User: An exposed phenylalanine on a short helix marks this site on an MSS4-like guanine nucleotide exchange factor from Hydroidolina.

The target sequence is: MAAGVVMEMNDQNIVCKICSSKILVKNTCKLLSDKKYDLPYMRGKDEQGNDLKDKVENLEKFWLVDDMFTFENVGFTKTLENIKYLICADCEVGPIGFQDLNEPSKPLYVAHSRVNYI

The starting minibinder, 91 residues long, is: QEELFDFLFDYDDPDFREFFVMLLYQRYKRIARVDPRYKEFAEVLKEAAEIALKSVEKAKKFYDEAKKFTNPEDYDEEDLKELKELVKELQ

How do they meet?

Expert: The binder's second and third helices surround that residue, the target's Phe69. The second also runs along the target's Glu72–Thr79 stretch, while the first lies near its Thr77. All structures and binding effects here come from prediction, not laboratory measurement.

User: What does Lys29→Ala do in the binder's second helix?

Expert: It gives a predicted loss against the starting design, our reference. Lys29 hydrogen-bonds to the backbone of the target's Phe69, Thr70 and Phe71 and forms a salt bridge with its Glu72. Alanine makes no steady contact, and the binder shifts.

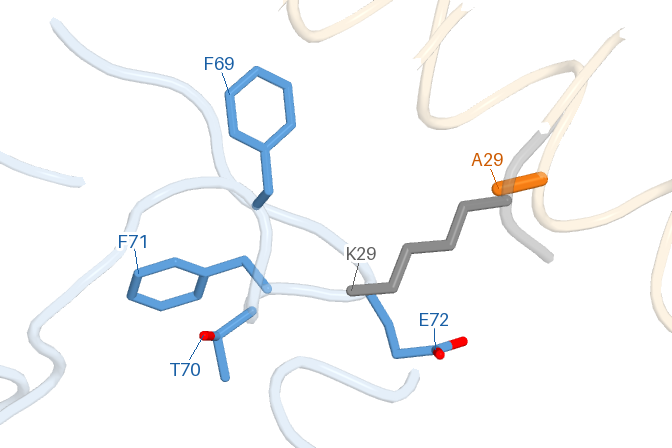
Lys29→Ala beside target Phe69, Thr70, Phe71 and Glu72, with the old side chain gray, the new one orange and target residues blue. Dashes in these pictures mark polar contacts in a single prediction; the description keeps to bonds found in a majority of the models.

User: And Lys29→Met?

Expert: Computed binding goes down. Methionine has similar reach but no charged amino group, and it too loses those contacts as the binder shifts. The position appears to need lysine's charge and hydrogen bonding, not merely its length.

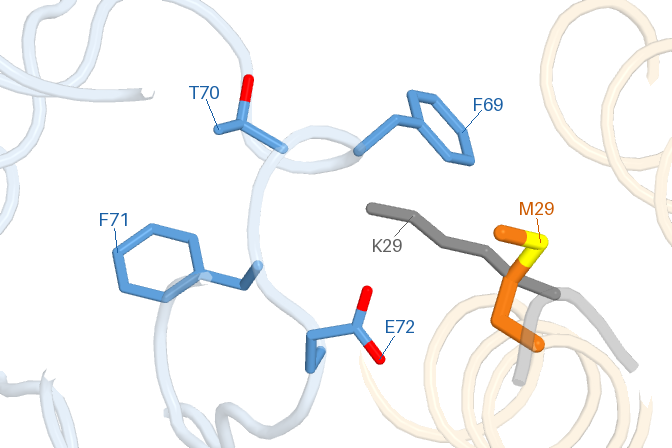
Lys29→Met beside target Phe69, Thr70, Phe71 and Glu72.

User: What about Leu4→Val, Gln26→Asn and Ala49→Val together?

Expert: The predicted loss is large, and no reliable complex emerges. In the reference, Leu4 rests on the target's Thr77 and Tyr85, Gln26 hydrogen-bonds to its Val74 backbone, and Ala49 touches its Phe69. Asparagine might fall short, or valine crowd Phe69, but the effects cannot be separated.

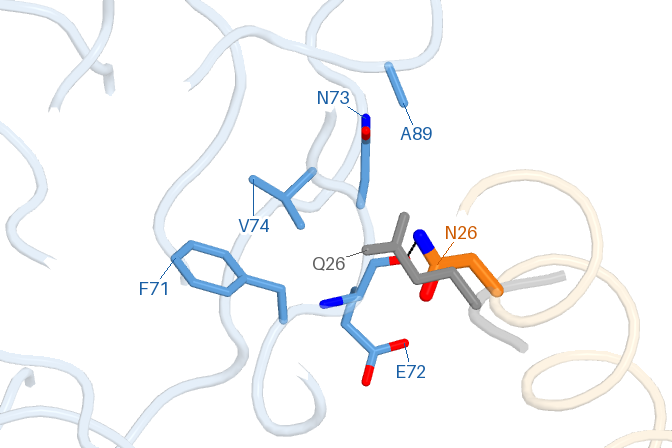
Gln26→Asn near target Phe71, Glu72, Asn73 and Val74.

User: How do Leu4→Phe, Asp15→Glu and Arg30→Lys fare?

Expert: This variant scores below the reference. Phe4 adds the target's Leu80, and Glu15 keeps the hydrogen bonds to its Thr79 while pairing with its Lys84. Lys30 trades hydrogen bonds to the target's Glu72 and Asn73 for a salt bridge with its Asp90. The binder's Lys29 also loses a backbone bond, so the new contacts may not repay those surrendered.

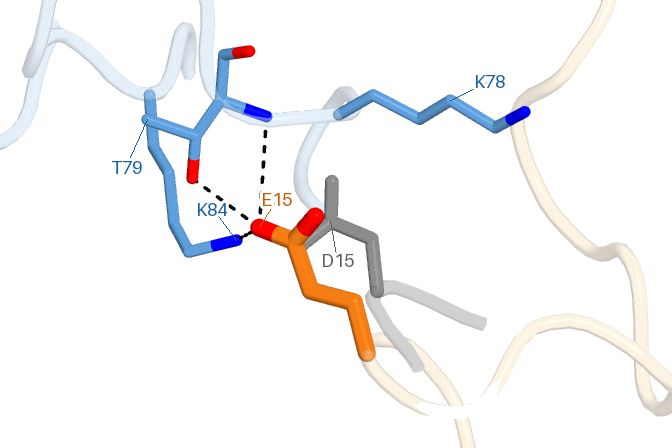
Asp15→Glu beside target Lys78, Thr79 and Lys84.

User: What happens with Tyr11→Leu, Met22→Phe and Arg30→Gln?

Expert: Predicted affinity is higher, and this becomes the reference. Phe22 retains methionine's contacts with the target's Met68, Phe69 and Phe76 and adds its Val74, plausibly filling that hydrophobic patch better. Gln30 keeps the bond to the target's Glu72 backbone, while loop position 11 has no steady contact either way. The binder also shifts, and no single substitution can yet take credit.

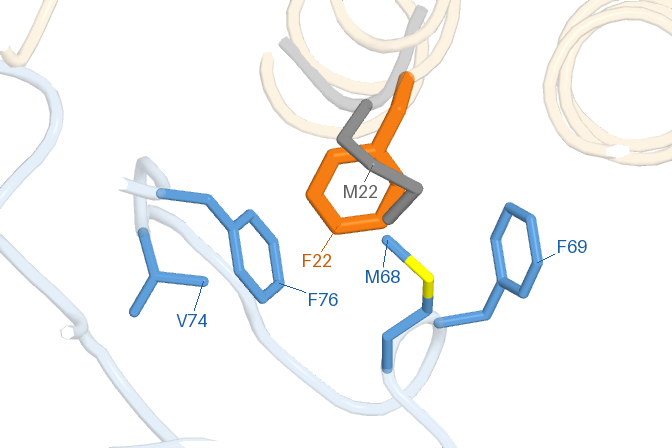
Met22→Phe among target Met68, Phe69, Val74 and Phe76.

User: And Leu53→Phe, in the third helix?

Expert: It scores below the new reference. Both side chains lie against the target's Met68 and Phe69, so the ring finds no new partner, and the contacts leave the drop unexplained.

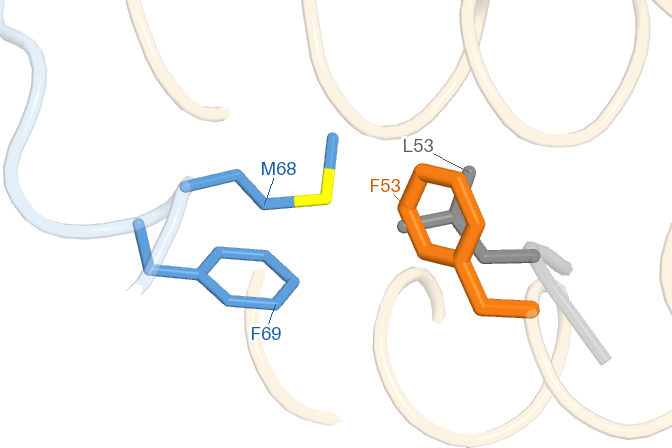
Leu53→Phe beside target Met68 and Phe69.

User: What does Leu23→His do in the second helix?

Expert: Computed binding goes down sharply. Leu23 only grazes the target's Val74, Gly75 and Ala89, whereas histidine meets its Phe76 in a shifted complex. The binder's Gln26 loses packing and its Lys29 loses the bond to the target's Phe69. A polar ring here may displace more useful neighbors.

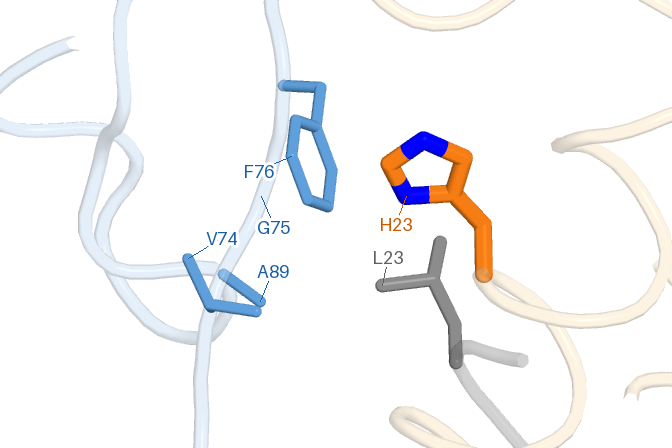
Leu23→His near target Val74, Gly75, Phe76 and Ala89.

User: What of Phe19→Met, Leu23→Ala and Gln26→Val?

Expert: They bring a large predicted loss, with no dependable placement of the binder. Phe19 in the reference covers the target's Met68, Phe76 and Lys84, and alanine shortens the lightly touching Leu23. Valine cannot reproduce Gln26's bonds to the target's Asn73 and Val74 backbone, although any of the substitutions could be responsible.

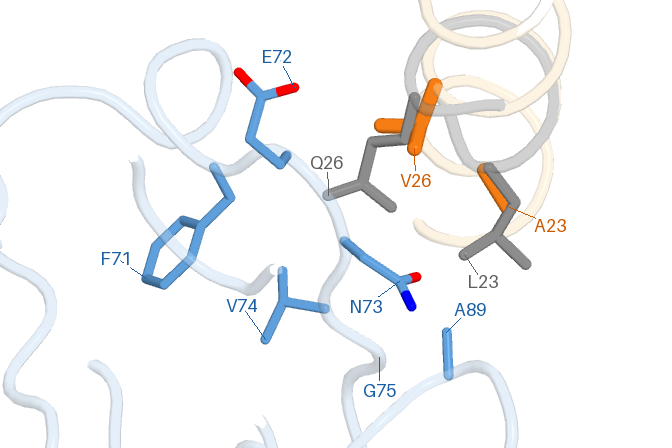
Gln26→Val and Leu23→Ala near target Glu72, Asn73, Val74 and Ala89.

User: And Phe7→Gly, Gln26→Phe and Ala49→Asp?

Expert: Predicted affinity is about level, so the reference stays. Gly7 gives up the target's Glu92, Asp49 still touches its Phe69, and Phe26 replaces backbone hydrogen bonds with packing along its Phe71–Val74 segment. As the binder shifts, its Asp15 regains bonds to the target's Thr79, so gains and losses may cancel.

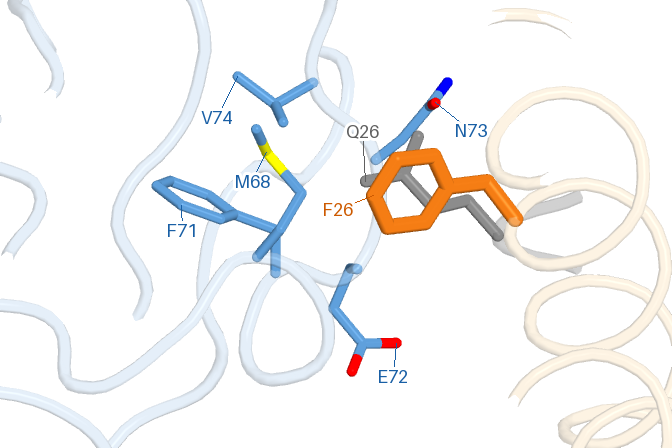
Gln26→Phe along target Phe71, Glu72, Asn73 and Val74.

User: What about Val21→Leu, in the second helix?

Expert: It is a predicted gain and is carried forward. Neither residue steadily touches the target, so direct contacts offer no explanation. The binder does shift, and leucine generally suits helices better than valine, which suggests an indirect effect.

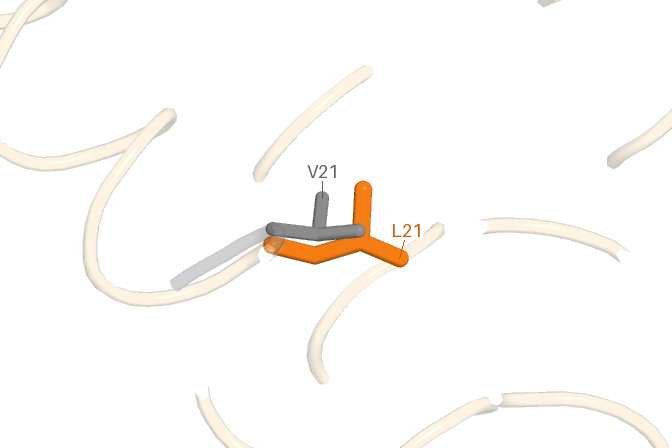
Val21→Leu, with no target residue close enough to draw.

User: How does Phe19→Gln fare?

Expert: Computed binding goes up, making this the reference. Glutamine gives up the ring's contacts with the target's Met68 and Lys84, but stays against its Phe76 and hydrogen-bonds to that residue's backbone. An amide probably suits this strand's exposed polar groups. The binder's Arg27 also gains a salt bridge with the target's Asp90.

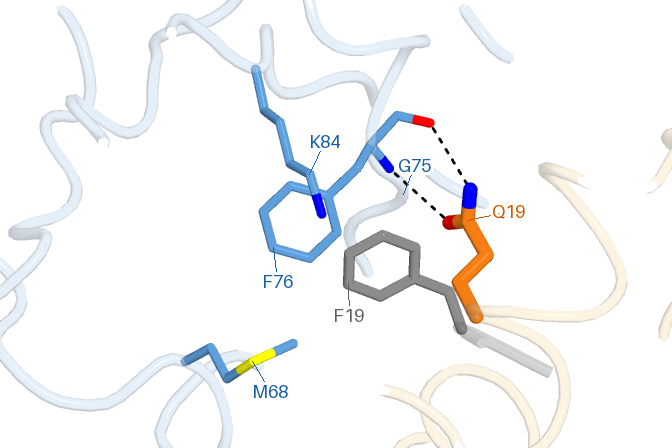
Phe19→Gln near target Met68, Gly75, Phe76 and Lys84.

User: And Tyr25→Phe, on the same helix?

Expert: Predicted affinity is lower. Only a hydroxyl is removed, and either ring sits against the target's Phe69, so the contacts do not reveal why.

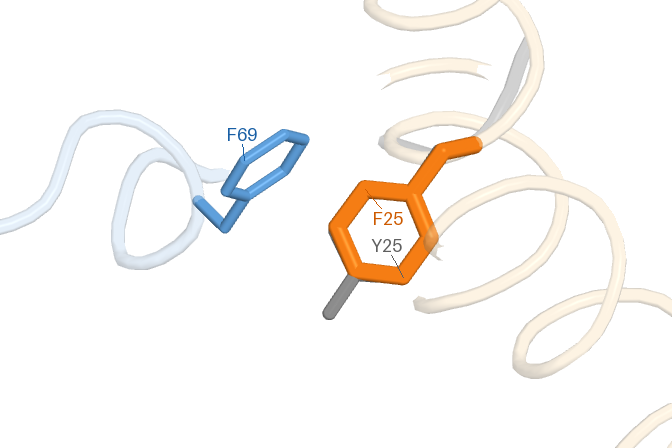
Tyr25→Phe beside target Phe69.

User: What happens when Asp15→Glu, Tyr25→Phe and Leu53→Phe are combined?

Expert: The variant scores above the reference and replaces it. Glu15 keeps aspartate's contact with the target's Lys78 and, perhaps through its extra length, reaches the backbone of its Thr79. Phe25 and Phe53 still meet the target's Phe69 and Met68, respectively. Each substitution appeared earlier in a variant with a predicted loss, so the benefit seems to depend on context.

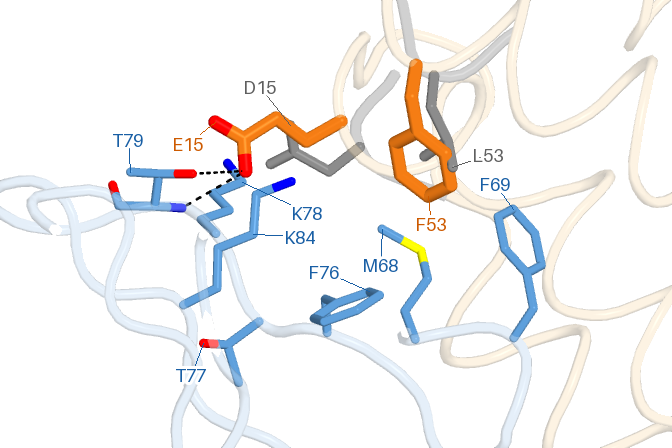
Asp15→Glu and Leu53→Phe with target Met68, Phe69, Lys78 and Thr79.

User: What about Phe7→Leu, Gln26→Phe and Phe53→Tyr?

Expert: Predicted affinity is far lower. Leu7 moves from the target's Glu92 to its Thr77, Lys78 and Leu80, and Tyr53 leaves its Met68 to hydrogen-bond with its Gln99. Phe26 again forfeits glutamine's backbone bonds, while the binder's Phe22 and Lys29 lose contacts. Since Phe26 was tolerated in another combination, it cannot simply take the blame.

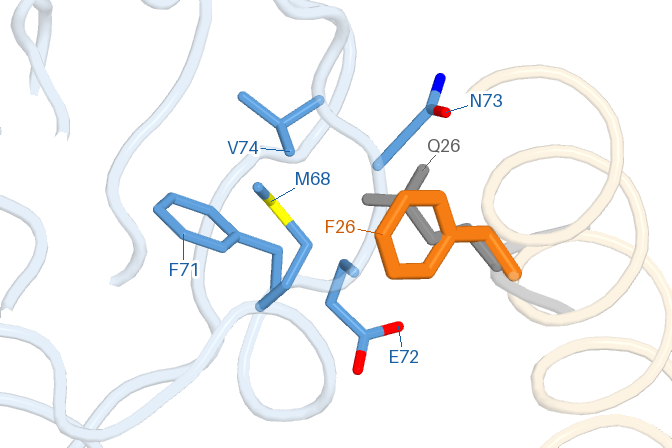
Gln26→Phe near target Met68, Phe71, Glu72, Asn73 and Val74.

User: What does Glu50→Gln do in the third helix?

Expert: It yields a predicted loss. Both residues touch the target's Phe69, so packing does not account for it. The negative charge may matter, possibly within the binder itself.

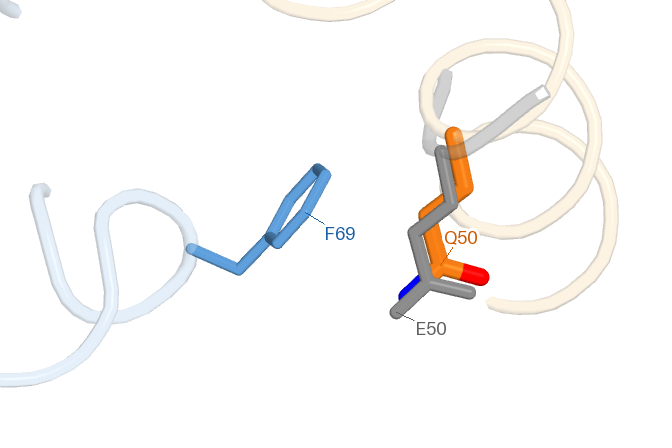
Glu50→Gln beside target Phe69.

User: And nearby Glu47→Gln?

Expert: Computed binding goes down. Neither residue has a steady target contact, though the binder's Gln30 stops packing against the target's Glu72. Any effect of the missing charge is presumably indirect.

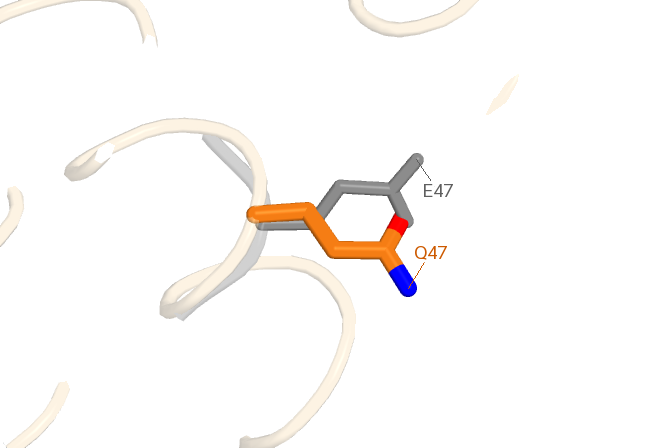
Glu47→Gln, with no target residue close enough to draw.

User: How do the binder's Leu4→Gln, Asp6→Ser and Pro72→Ile fare?

Expert: Together they score below the reference. Leu4 lies against the target's Ala89, Asp90 and Glu92, and glutamine loses that hold. Binder positions 6 and 72 make no steady contact before or after. Losing the leucine is a plausible cause, but it is not isolated.

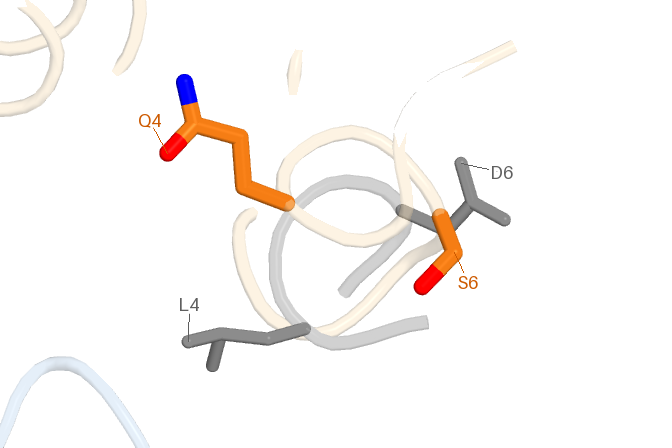
Leu4→Gln and Asp6→Ser, with the old binder laid onto the new pose and no target residue close enough to draw.

User: What about Phe22→Met?

Expert: The predicted loss is large. Methionine keeps the target's Phe69 and Phe76 but loses its Met68 and Val74, and the binder's Gln26 drops a backbone bond. New salt bridges to the target's Lys84 do not compensate. This lone reversal supports the idea that the broad, rigid ring fills the patch better.

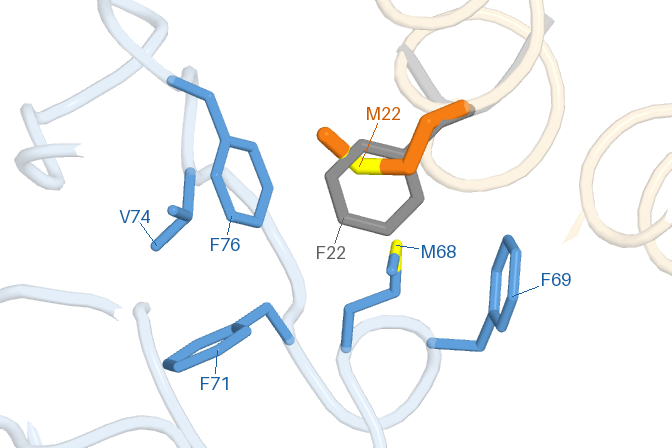
Phe22→Met among target Met68, Phe69, Phe71, Val74 and Phe76.

User: Which design comes out best overall?

Expert: The variant combining Asp15→Glu, Tyr25→Phe and Leu53→Phe, which inherits Tyr11→Leu, Phe19→Gln, Val21→Leu, Met22→Phe and Arg30→Gln. Its predicted affinity is far higher than the starting design's, and its interface is confidently modelled.

Its sequence is: QEELFDFLFDLDDPEFREQFLFLLFQRYKQIARVDPRYKEFAEVLKEAAEIAFKSVEKAKKFYDEAKKFTNPEDYDEEDLKELKELVKELQ

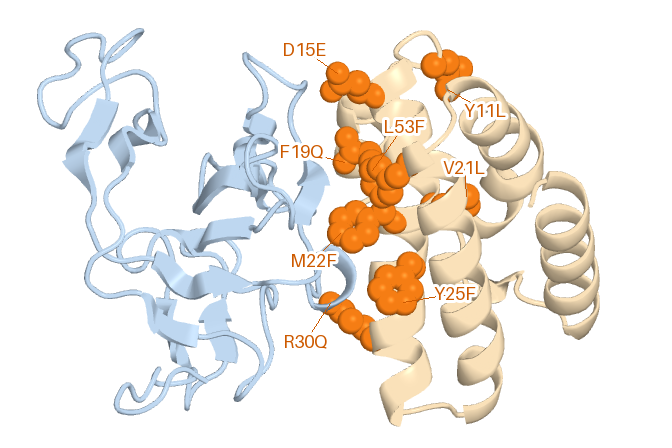
The whole final complex, with the target pale blue, the binder pale orange and side chains that differ from the start as orange spheres.

User: What does this target want from a binder?

Expert: The predictions favor hydrophobic packing flanked by hydrogen bonds to the target's backbone. The clearest preferences in the binder are phenylalanine at 22 for the target's Met68, Phe69, Val74 and Phe76, lysine at 29 for its Phe69–Glu72 turn, and glutamine at 19 for its Phe76 backbone. Gln26 bonds to the neighboring backbone and looks worth keeping, though it is never changed alone. Glu15, Phe25 and Phe53 are favored as a set, and Leu21 helps without a steady contact.

The predictions discourage alanine or methionine at binder position 29, methionine at 22, histidine at 23, and glutamine in place of Glu47 or Glu50. They also caution against trading the central contacts for new salt bridges around the edge.